Target, a polyketide cyclase from Actinomycetes: MTATRTMQADADIVFNTASDDTRALAWLPPSLRTCEIVVNTDERTLEWRRNDEQCAYLRVEQGGAGTSEVELRLPDDTGGDDALRALEAEVAENFTAG

Starting antibody Fv: VH: QVQLQESGPGLVKPSETLSLTCTVSGFSVKDHFLHWVRQAPGKGLEWLGVIFYKGFTAYNTPFTSRLTISVDTSKNQFSLKLSSVTAADTAVYYCARFGLFRDSHWGQGTLVTVSS VL: EIVLTQSPDFQSVTPKEKVTITCRASQSIEGALHWYQQKPDQSPKLLIKHGSTLVSGIPSRFSGSGSGTDFTLTINSLEAEDAATYYCQQLYRIPYTFGQGTKLEIK

A model of the two together, with the target as the first chain:
Amino acid sequence: MTATRTMQADADIVFNTASDDTRALAWLPPSLRTCEIVVNTDERTLEWRRNDEQCAYLRVEQGGAGTSEVELRLPDDTGGDDALRALEAEVAENFTAG
Amino acid sequence: QVQLQESGPGLVKPSETLSLTCTVSGFSVKDHFLHWVRQAPGKGLEWLGVIFYKGFTAYNTPFTSRLTISVDTSKNQFSLKLSSVTAADTAVYYCARFGLFRDSHWGQGTLVTVSS
Amino acid sequence: EIVLTQSPDFQSVTPKEKVTITCRASQSIEGALHWYQQKPDQSPKLLIKHGSTLVSGIPSRFSGSGSGTDFTLTINSLEAEDAATYYCQQLYRIPYTFGQGTKLEIK
């Protein structure tokens, strides 16, 4: 149900990348595109909701030495690791581009 | 309920800095991607830049040296500063909240004329 | 930078007719395209998001189609109030860009 991944980037960079609708095409499962997204910048959390229920959830925590711990919960118990791998690729592109 | 409203001087002298503020209601500026877009008289729409979370910004290429977008979370406002203006910067300036999978909300726009 | 080219630049149209406006992207943008209507002295109004999703409150005579590089906005039975300039916008990659616009006038 919950996938986790350590990413080699600051939490602000990771969270900004995950929050960006433009980059969501590359990593977010298409079924979530119709969900309302609730952004909490103080907690670094994203919540996808449908019909007053949480469909998906992401949290980014600051790790040590310029790393981040990312937690992703999807409605399907499969695909979380693939989604986080794709998000990490977007984070790497965002980090190097600027 | 979601509303955005541009404010600032309508006339700016060449070489000076154009400064605009967008005041918003119905949402918090810190939780959304917020954009500035302009439209020269009789011309099309031109995206200027965006701000999000802790001041993340991205600017359209022609403006990277002259444009600053900032946020004031205590006032629920975000702002645009464009330095070294010329007559080519005369336009209606819009603040907006939009995204690929989000509804779009635009201010009414404010005309800024750059003239001596 | 992704360039959006609209066609036509201008069209004079009889009420009740079908109108088709195209937007061509210089590279694939998948479905990441919005359509806006703008009337004189007004801000742009979103009609279609993400290629084909009709925005709540927009009349059903408007529809969007396309994916990749070629997108179409259709007005199935033009009404007088539809006289406006129409813009496509890509939201695939920063910098976000708009097409040059298509102005519709009523004959």

The site spans a helical face of the target (including Asp12, Phe15, Asn16 and Ser19), a second helical patch (Asp21, Thr22, Ala24, Leu25 and Arg33), and nearby strands and a loop (Ile37, Val39, Thr41, Asp42 and Arg44). At the start, CDR-H1 lies by Val39 to Asp42, CDR-H2 covers the first face, and CDR-H3 and CDR-L3 meet the second patch.

Binder residues carry VH or VL and are numbered sequentially along each chain; residues without a prefix are the target's. Every structure and outcome here is computed, and none is measured. The starting Fv is the first running best.

Mutant 1 carries VH p.Leu100Arg and VH p.Phe101Asp in CDR-H3. Both original residues hydrogen-bond to Asp21 through the backbone and lie against Leu25, and the phenylalanine also reaches Ala24 and Arg33. Modelled with the target, the variant appears to be a far weaker binder and is dropped. It has no reliable placement to inspect, but burying two charges where hydrophobic side chains sat is plausibly costly.

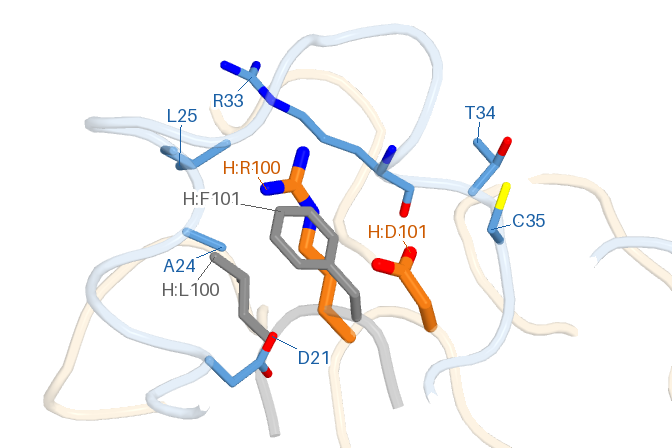
VH p.Leu100Arg and VH p.Phe101Asp near Asp21, Leu25 and Arg33, with old side chains gray, new ones orange and target residues blue. Only one of the repeated predictions is pictured each time, with dashes for its possible hydrogen bonds; the text follows the consensus of the predictions, so the two can differ.

Mutant 2 pairs VH p.Leu100Ile with VL p.Glu30Asp. The leucine rests on Asp21 and Leu25, while the CDR-L1 glutamate grazes Leu25. Predicted affinity for the target: worsened. The isoleucine keeps the same partners and the aspartate gains a salt bridge to Arg33, so the contacts do not explain the loss.

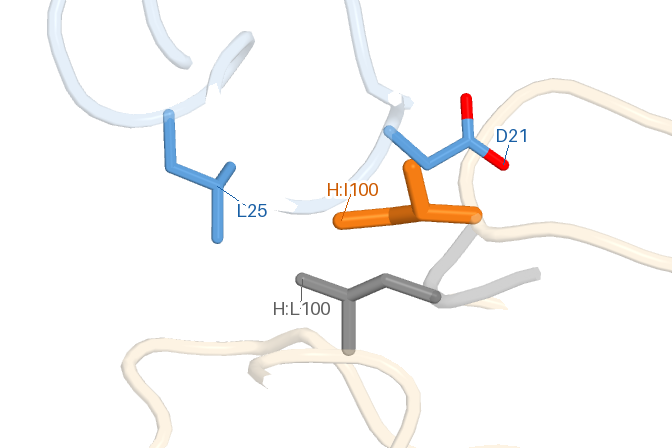
VH p.Leu100Ile beside Asp21 and Leu25.

Mutant 3 combines VH p.Tyr53Leu and VL p.Tyr96Glu. The CDR-H2 tyrosine hydrogen-bonds to Asp12 and Arg44 and touches Phe15, Asn16 and Thr41; the CDR-L3 tyrosine hydrogen-bonds to Thr22. The pair is predicted to make a far tighter binder and is carried forward. VH Leu53 sits against Phe15 and Asn16, with a backbone hydrogen bond to Asn16, and VH Phe56 now reaches Asp12. VL Glu96 has no lasting contact. The smaller leucine may let CDR-H2 settle closer, though either mutation could be responsible.

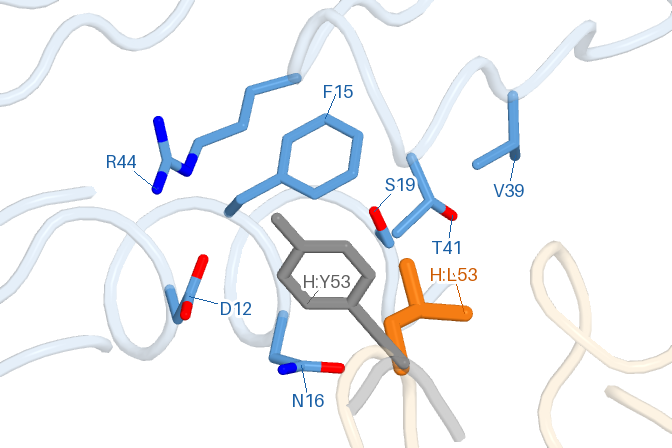
VH p.Tyr53Leu among Asp12, Phe15, Asn16, Thr41 and Arg44.

Mutant 4 introduces VH p.Asp31Asn and VH p.Lys54Phe. The CDR-H1 aspartate touches Val39 and hydrogen-bonds to Thr41; the CDR-H2 lysine lies on Asp12 and Thr41, near the like-charged Arg44. Swapped into the running best, the mutations boost predicted binding, and both are kept. VH Asn31 preserves the aspartate's contacts, while VH Phe54 adds Phe15 to the lysine's packing partners. Trading charge repulsion for aromatic packing is a plausible cause, although this pair does not isolate it.

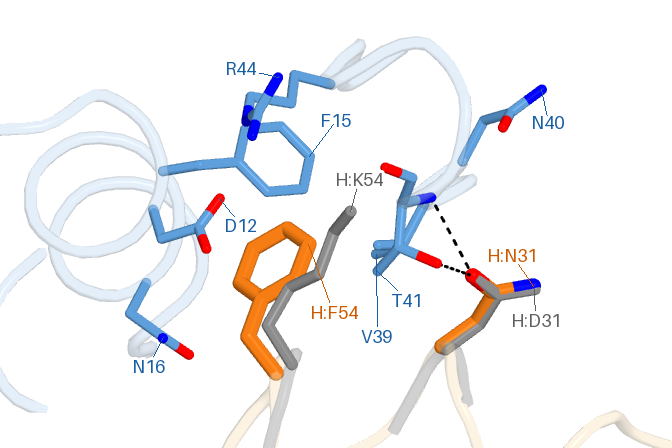
VH p.Lys54Phe and VH p.Asp31Asn with Asp12, Phe15, Val39, Thr41 and Arg44.

Mutant 5 carries VH p.Lys30Thr and VH p.Thr57Ser. The CDR-H1 lysine forms a salt bridge with Asp42, and the CDR-H2 threonine brushes Gly98. In the modelled complex, the variant seems about the same as a binder and is not retained. VH Thr30 makes a backbone hydrogen bond to Thr41, and VH Ser57 has no stable partner. The salt bridge apparently contributes little, or is compensated.

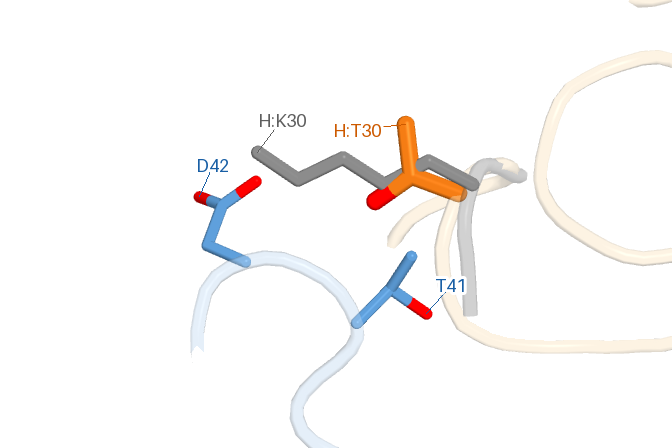
VH p.Lys30Thr beside Thr41 and Asp42.

Mutant 6 pairs VH p.Phe52Ser in CDR-H2 with VH p.Gly99Glu in CDR-H3. In the running best, the phenylalanine only skims Asn16, as the glycine does Asp21. Computed affinity: roughly maintained. VH Ser52 hydrogen-bonds to Asn16, but VH Glu99 brings negative charge close to Asp21, and VH Arg102 loses its bond to the Ser19 backbone. A gain and a penalty may be cancelling. Neither mutation is kept.

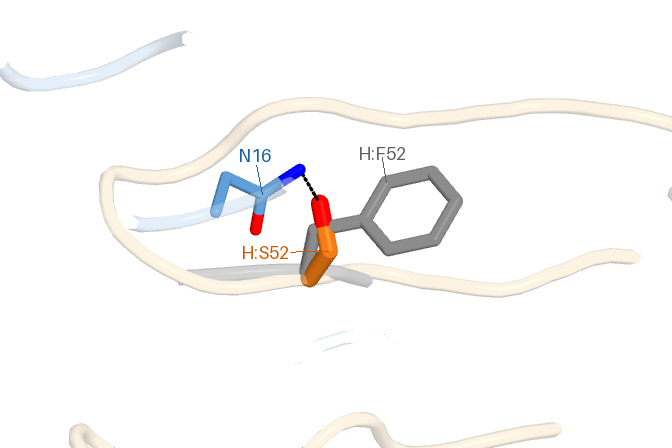
VH p.Phe52Ser next to Asn16.

Mutant 7 combines VH p.Thr57Leu and VH p.Phe101Tyr. The threonine hardly reaches Gly98, while the phenylalanine lies across Asp21, Leu25 and Arg33. The predicted binder is neither clearly tighter nor looser, so the running best stands. VH Tyr101 keeps the backbone bond to Asp21 and contacts Ala24 and Arg33; VH Leu57 finds no steady partner. The patch seems to accept either aromatic ring.

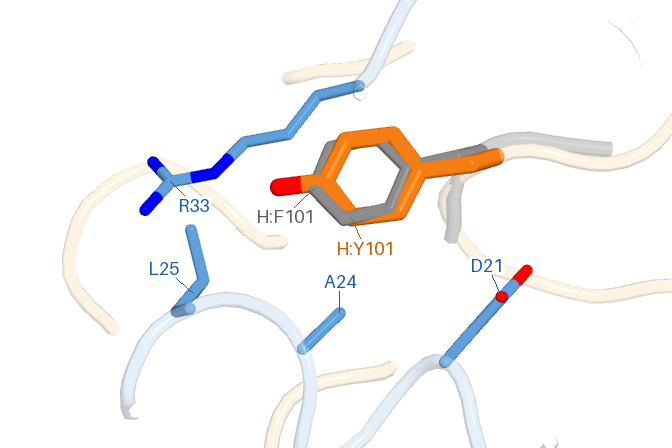
VH p.Phe101Tyr with Asp21, Ala24, Leu25 and Arg33.

Mutant 8 introduces VH p.Lys30Asn and VH p.Thr57Ser, at the Asp42 salt bridge and the faint Gly98 contact respectively. In the running best, these mutations leave predicted binding essentially unaltered and are set aside. VH Asn30 bonds to Thr41 through its backbone, and VH Ser57 again lacks a partner. A backbone bond needs no particular side chain, which may explain the tolerance at VH 30.

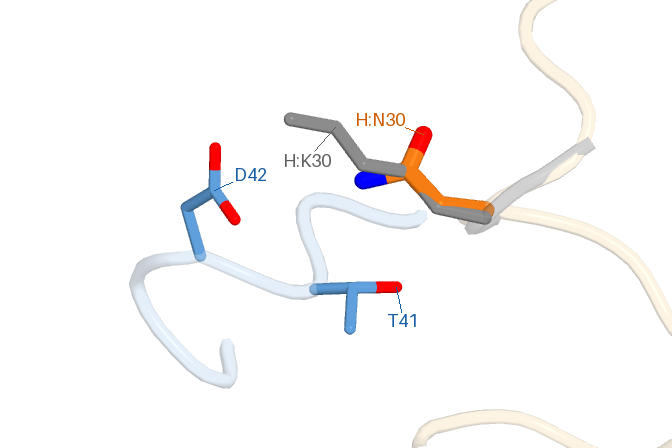
VH p.Lys30Asn beside Thr41 and Asp42.

Mutant 9 carries VH p.Lys30Glu and VH p.Asn31Phe. The lysine pairs with Asp42; the asparagine touches Val39 and hydrogen-bonds to Thr41. Modelled in complex, the variant binds much as before and is not adopted. VH Glu30 sits near the like-charged Asp42 but hydrogen-bonds to Thr41, and VH Phe31 covers Val39 and Thr41. These contacts may offset the lost ones.

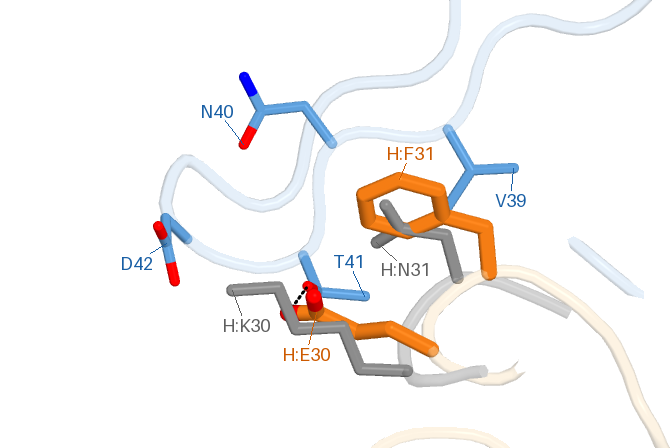
VH p.Asn31Phe and VH p.Lys30Glu along Val39, Asn40, Thr41 and Asp42.

Mutant 10 pairs VH p.Phe54Asn with VH p.Phe101Ile. The first ring contacts Asp12, Phe15 and Thr41, and the second Asp21, Leu25 and Arg33. Predicted affinity: greatly worsened. VH Asn54 hydrogen-bonds to Asp12 but leaves Phe15 and Thr41. VH Ile101 retains the backbone bond to Asp21, yet its packing shrinks to Arg33. Lost aromatic surface is the likely cause, with each position's share unknown.

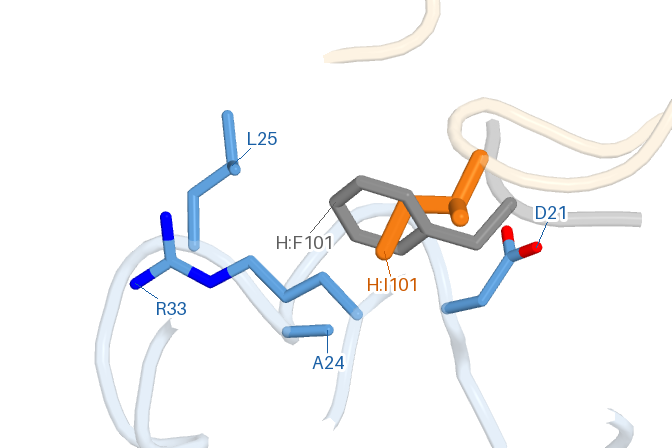
VH p.Phe101Ile with Asp21, Ala24, Leu25 and Arg33.

Mutant 11 combines VH p.Arg102Ile and VL p.Tyr92Ala. The CDR-H3 arginine forms a salt bridge with Asp21 and hydrogen-bonds to the Ser19 backbone; the CDR-L3 tyrosine leans on Leu25. The pair is expected to give a looser binder than the running best. The new side chains make only glancing contacts, and VH Phe101 loses its backbone bond to Asp21. The arginine may hold CDR-H3 against this acidic spot, though the tyrosine's removal could also contribute.

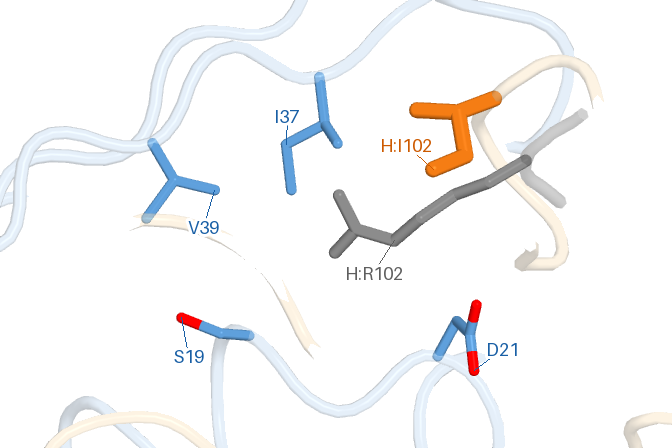
VH p.Arg102Ile among Ser19, Asp21, Ile37 and Val39.

Mutant 12 introduces VH p.Asn31Thr and VL p.Tyr92Leu. The asparagine engages Val39 and Thr41, and the tyrosine Leu25. Placed in the running best, the mutations scarcely alter computed binding and are not kept. VH Thr31 holds Val39 without the Thr41 hydrogen bonds, and VL Leu92 merely brushes Thr22 and Leu25. The tyrosine thus looks dispensable, which points to the arginine as the main loss in mutant 11.

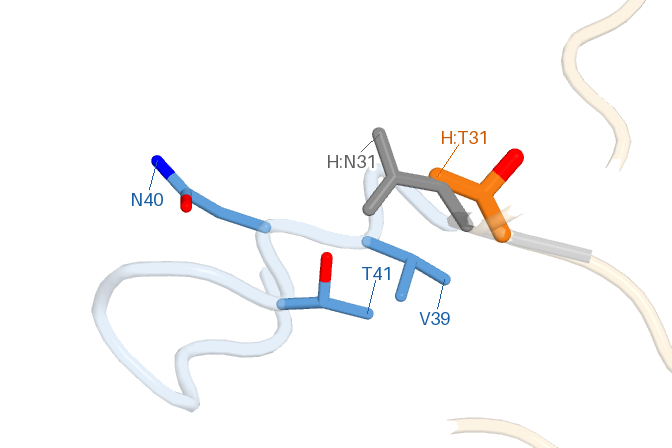
VH p.Asn31Thr beside Val39, Asn40 and Thr41.

Mutant 13 carries VH p.Phe52Gln and VL p.Glu96Leu. The phenylalanine grazes Asn16, and the glutamate has no persistent contact. The modelled variant appears to be a stronger binder and becomes the running best. VH Gln52 hydrogen-bonds to Asn16, VH Phe33 and VH Phe56 close in on the same residue, and VL Leu96 lightly meets Thr22. Better enclosure of Asn16 may help, as may removing a negative charge facing an acidic target. Serine made a similar bond in mutant 6 without net gain, so the bond alone cannot be credited.

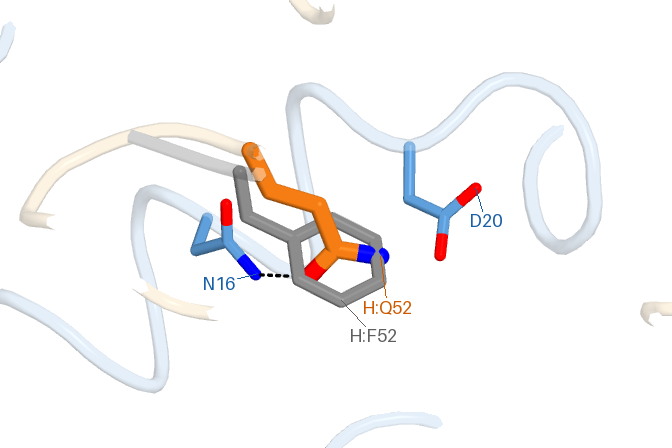
VH p.Phe52Gln near Asn16 and Asp20.

Mutant 14 pairs VL p.Glu30Val with VL p.Ile94Ser. The glutamate now rests on Leu25, and the CDR-L3 isoleucine just reaches Thr22. Expected affinity: about maintained, and the running best stays. VL Val30 only skims Leu25, while VL Ser94 makes no steady contact. Both positions seem peripheral.

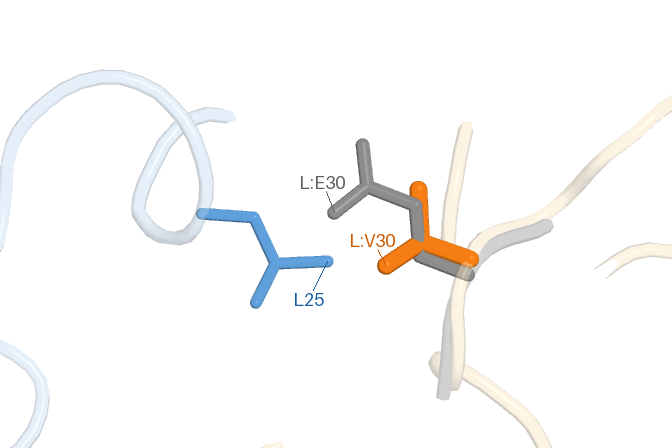
VL p.Glu30Val next to Leu25.

Mutant 15 combines VH p.Phe54Ser and VH p.Leu100His. The phenylalanine covers Asp12, Phe15 and Thr41, and the leucine Asp21 and Leu25. The prediction is a looser binder than the running best. VH Ser54 keeps only Asp12, and VH His100 gives up Leu25 while gaining a hydrogen bond to the Arg33 backbone. New polar bonds apparently fail to repay the lost hydrophobic packing.

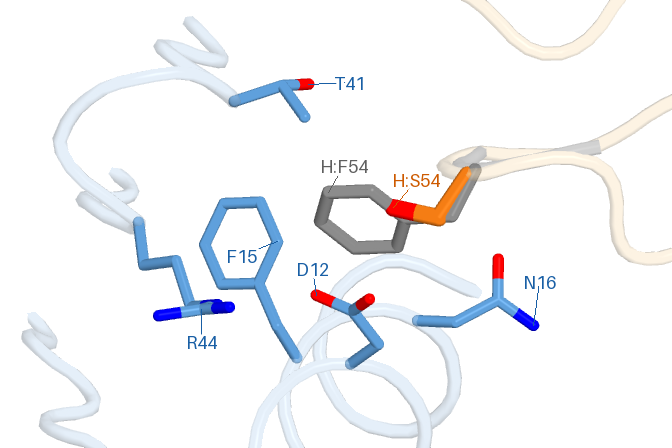
VH p.Phe54Ser among Asp12, Phe15, Asn16, Thr41 and Arg44.

Mutant 16 introduces VH p.Asn31Asp and VH p.Ala58Val. The asparagine contacts Val39 and Thr41; the CDR-H2 alanine has no regular partner. Swapped into the running best, the pair does not appreciably alter predicted binding and is left out. VH Asp31 reproduces the asparagine's contacts, and VH Val58 adds none. This reversion suggests that VH Phe54 supplies the gain in mutant 4.

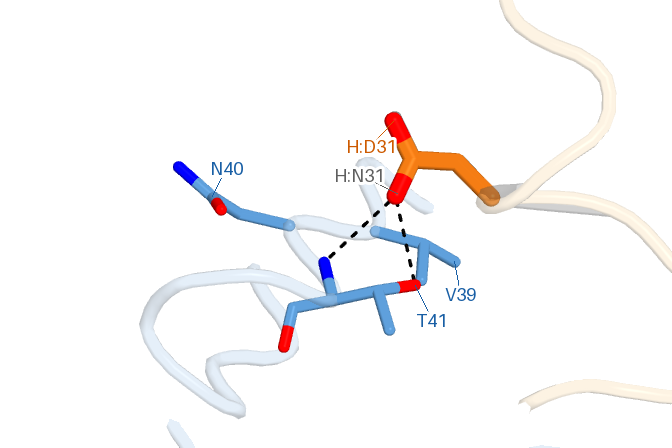
VH p.Asn31Asp beside Val39, Asn40 and Thr41.

Mutant 17 carries VH p.Leu53Tyr and VH p.Arg102Glu. The leucine lies against Phe15, Asn16 and Thr41; the arginine pairs with Asp21 and contacts Ser19 and Ile37. Modelled with the target, the variant is seemingly a much weaker binder. Its placement is too uncertain to assign contacts. Repulsion between the glutamate and Asp21 is a likely cause, and the restored tyrosine may add to the cost.

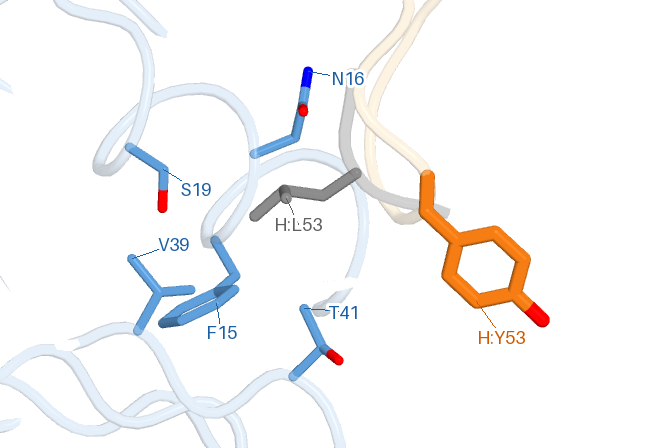
VH p.Leu53Tyr, laid onto the earlier design's pose, with Phe15, Asn16, Ser19, Val39 and Thr41.

Mutant 18 pairs VH p.Phe54Lys with VH p.Leu100Ser. The ring touches Asp12, Phe15 and Thr41, and the leucine Asp21 and Leu25. Predicted affinity: worsened. VH Lys54 gains a salt bridge to Asp12 but loses Phe15 and sits near Arg44. VH Ser100 keeps only its backbone bond to Asp21, and VH Phe101 loses its own. Again, packing seems worth more than the polar contact gained.

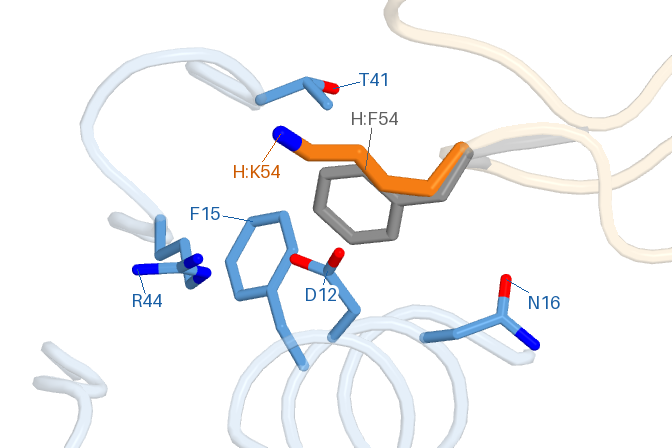
VH p.Phe54Lys among Asp12, Phe15, Asn16, Thr41 and Arg44.

The overall best is mutant 13, predicted to bind far better than the starting Fv. Relative to the start, it carries VH p.Asp31Asn, VH p.Phe52Gln, VH p.Tyr53Leu, VH p.Lys54Phe and VL p.Tyr96Leu.

Final sequence: VH: QVQLQESGPGLVKPSETLSLTCTVSGFSVKNHFLHWVRQAPGKGLEWLGVIQLFGFTAYNTPFTSRLTISVDTSKNQFSLKLSSVTAADTAVYYCARFGLFRDSHWGQGTLVTVSS VL: EIVLTQSPDFQSVTPKEKVTITCRASQSIEGALHWYQQKPDQSPKLLIKHGSTLVSGIPSRFSGSGSGTDFTLTINSLEAEDAATYYCQQLYRIPLTFGQGTKLEIK

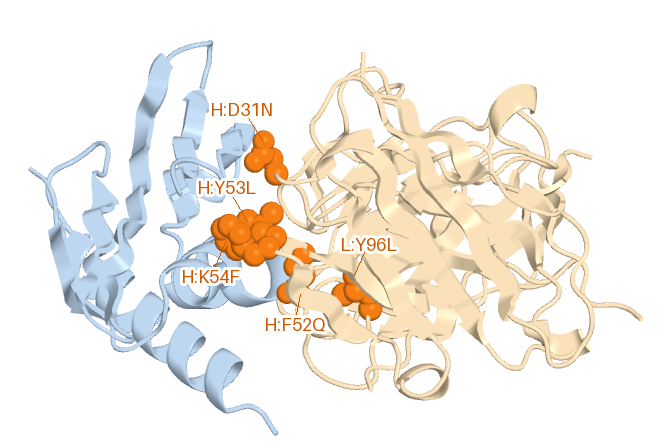
The whole final complex, with the target pale blue, the binder pale orange and side chains that differ from the start as orange spheres.

The predictions favor an interface carried by CDR-H2 and CDR-H3. In CDR-H2, they favor an aromatic ring at VH 54 against Phe15 and Thr41. Less certainly, they favor leucine at VH 53 and glutamine at VH 52 around Asn16, since each arrives together with a change at VL 96, which ends as an uncharged leucine. In CDR-H3, they favor leucine at VH 100 on Leu25, phenylalanine or tyrosine at VH 101 against Arg33, and arginine at VH 102 paired with Asp21, which also accepts hydrogen bonds from the loop's backbone. VH 30, 31, 57 and 58 and the peripheral VL positions appear more permissive.

Although the site is rich in aspartates, the predictions do not reward positive charge everywhere. They disfavor lysine or small polar residues at VH 54, every tested replacement of VH Leu100, loss of the ring at VH 101, and isoleucine or glutamate at VH 102. These preferences are inferred from paired mutations, but together they favor preserving the hydrophobic packing on both helical patches, with the positive charge placed at Asp21.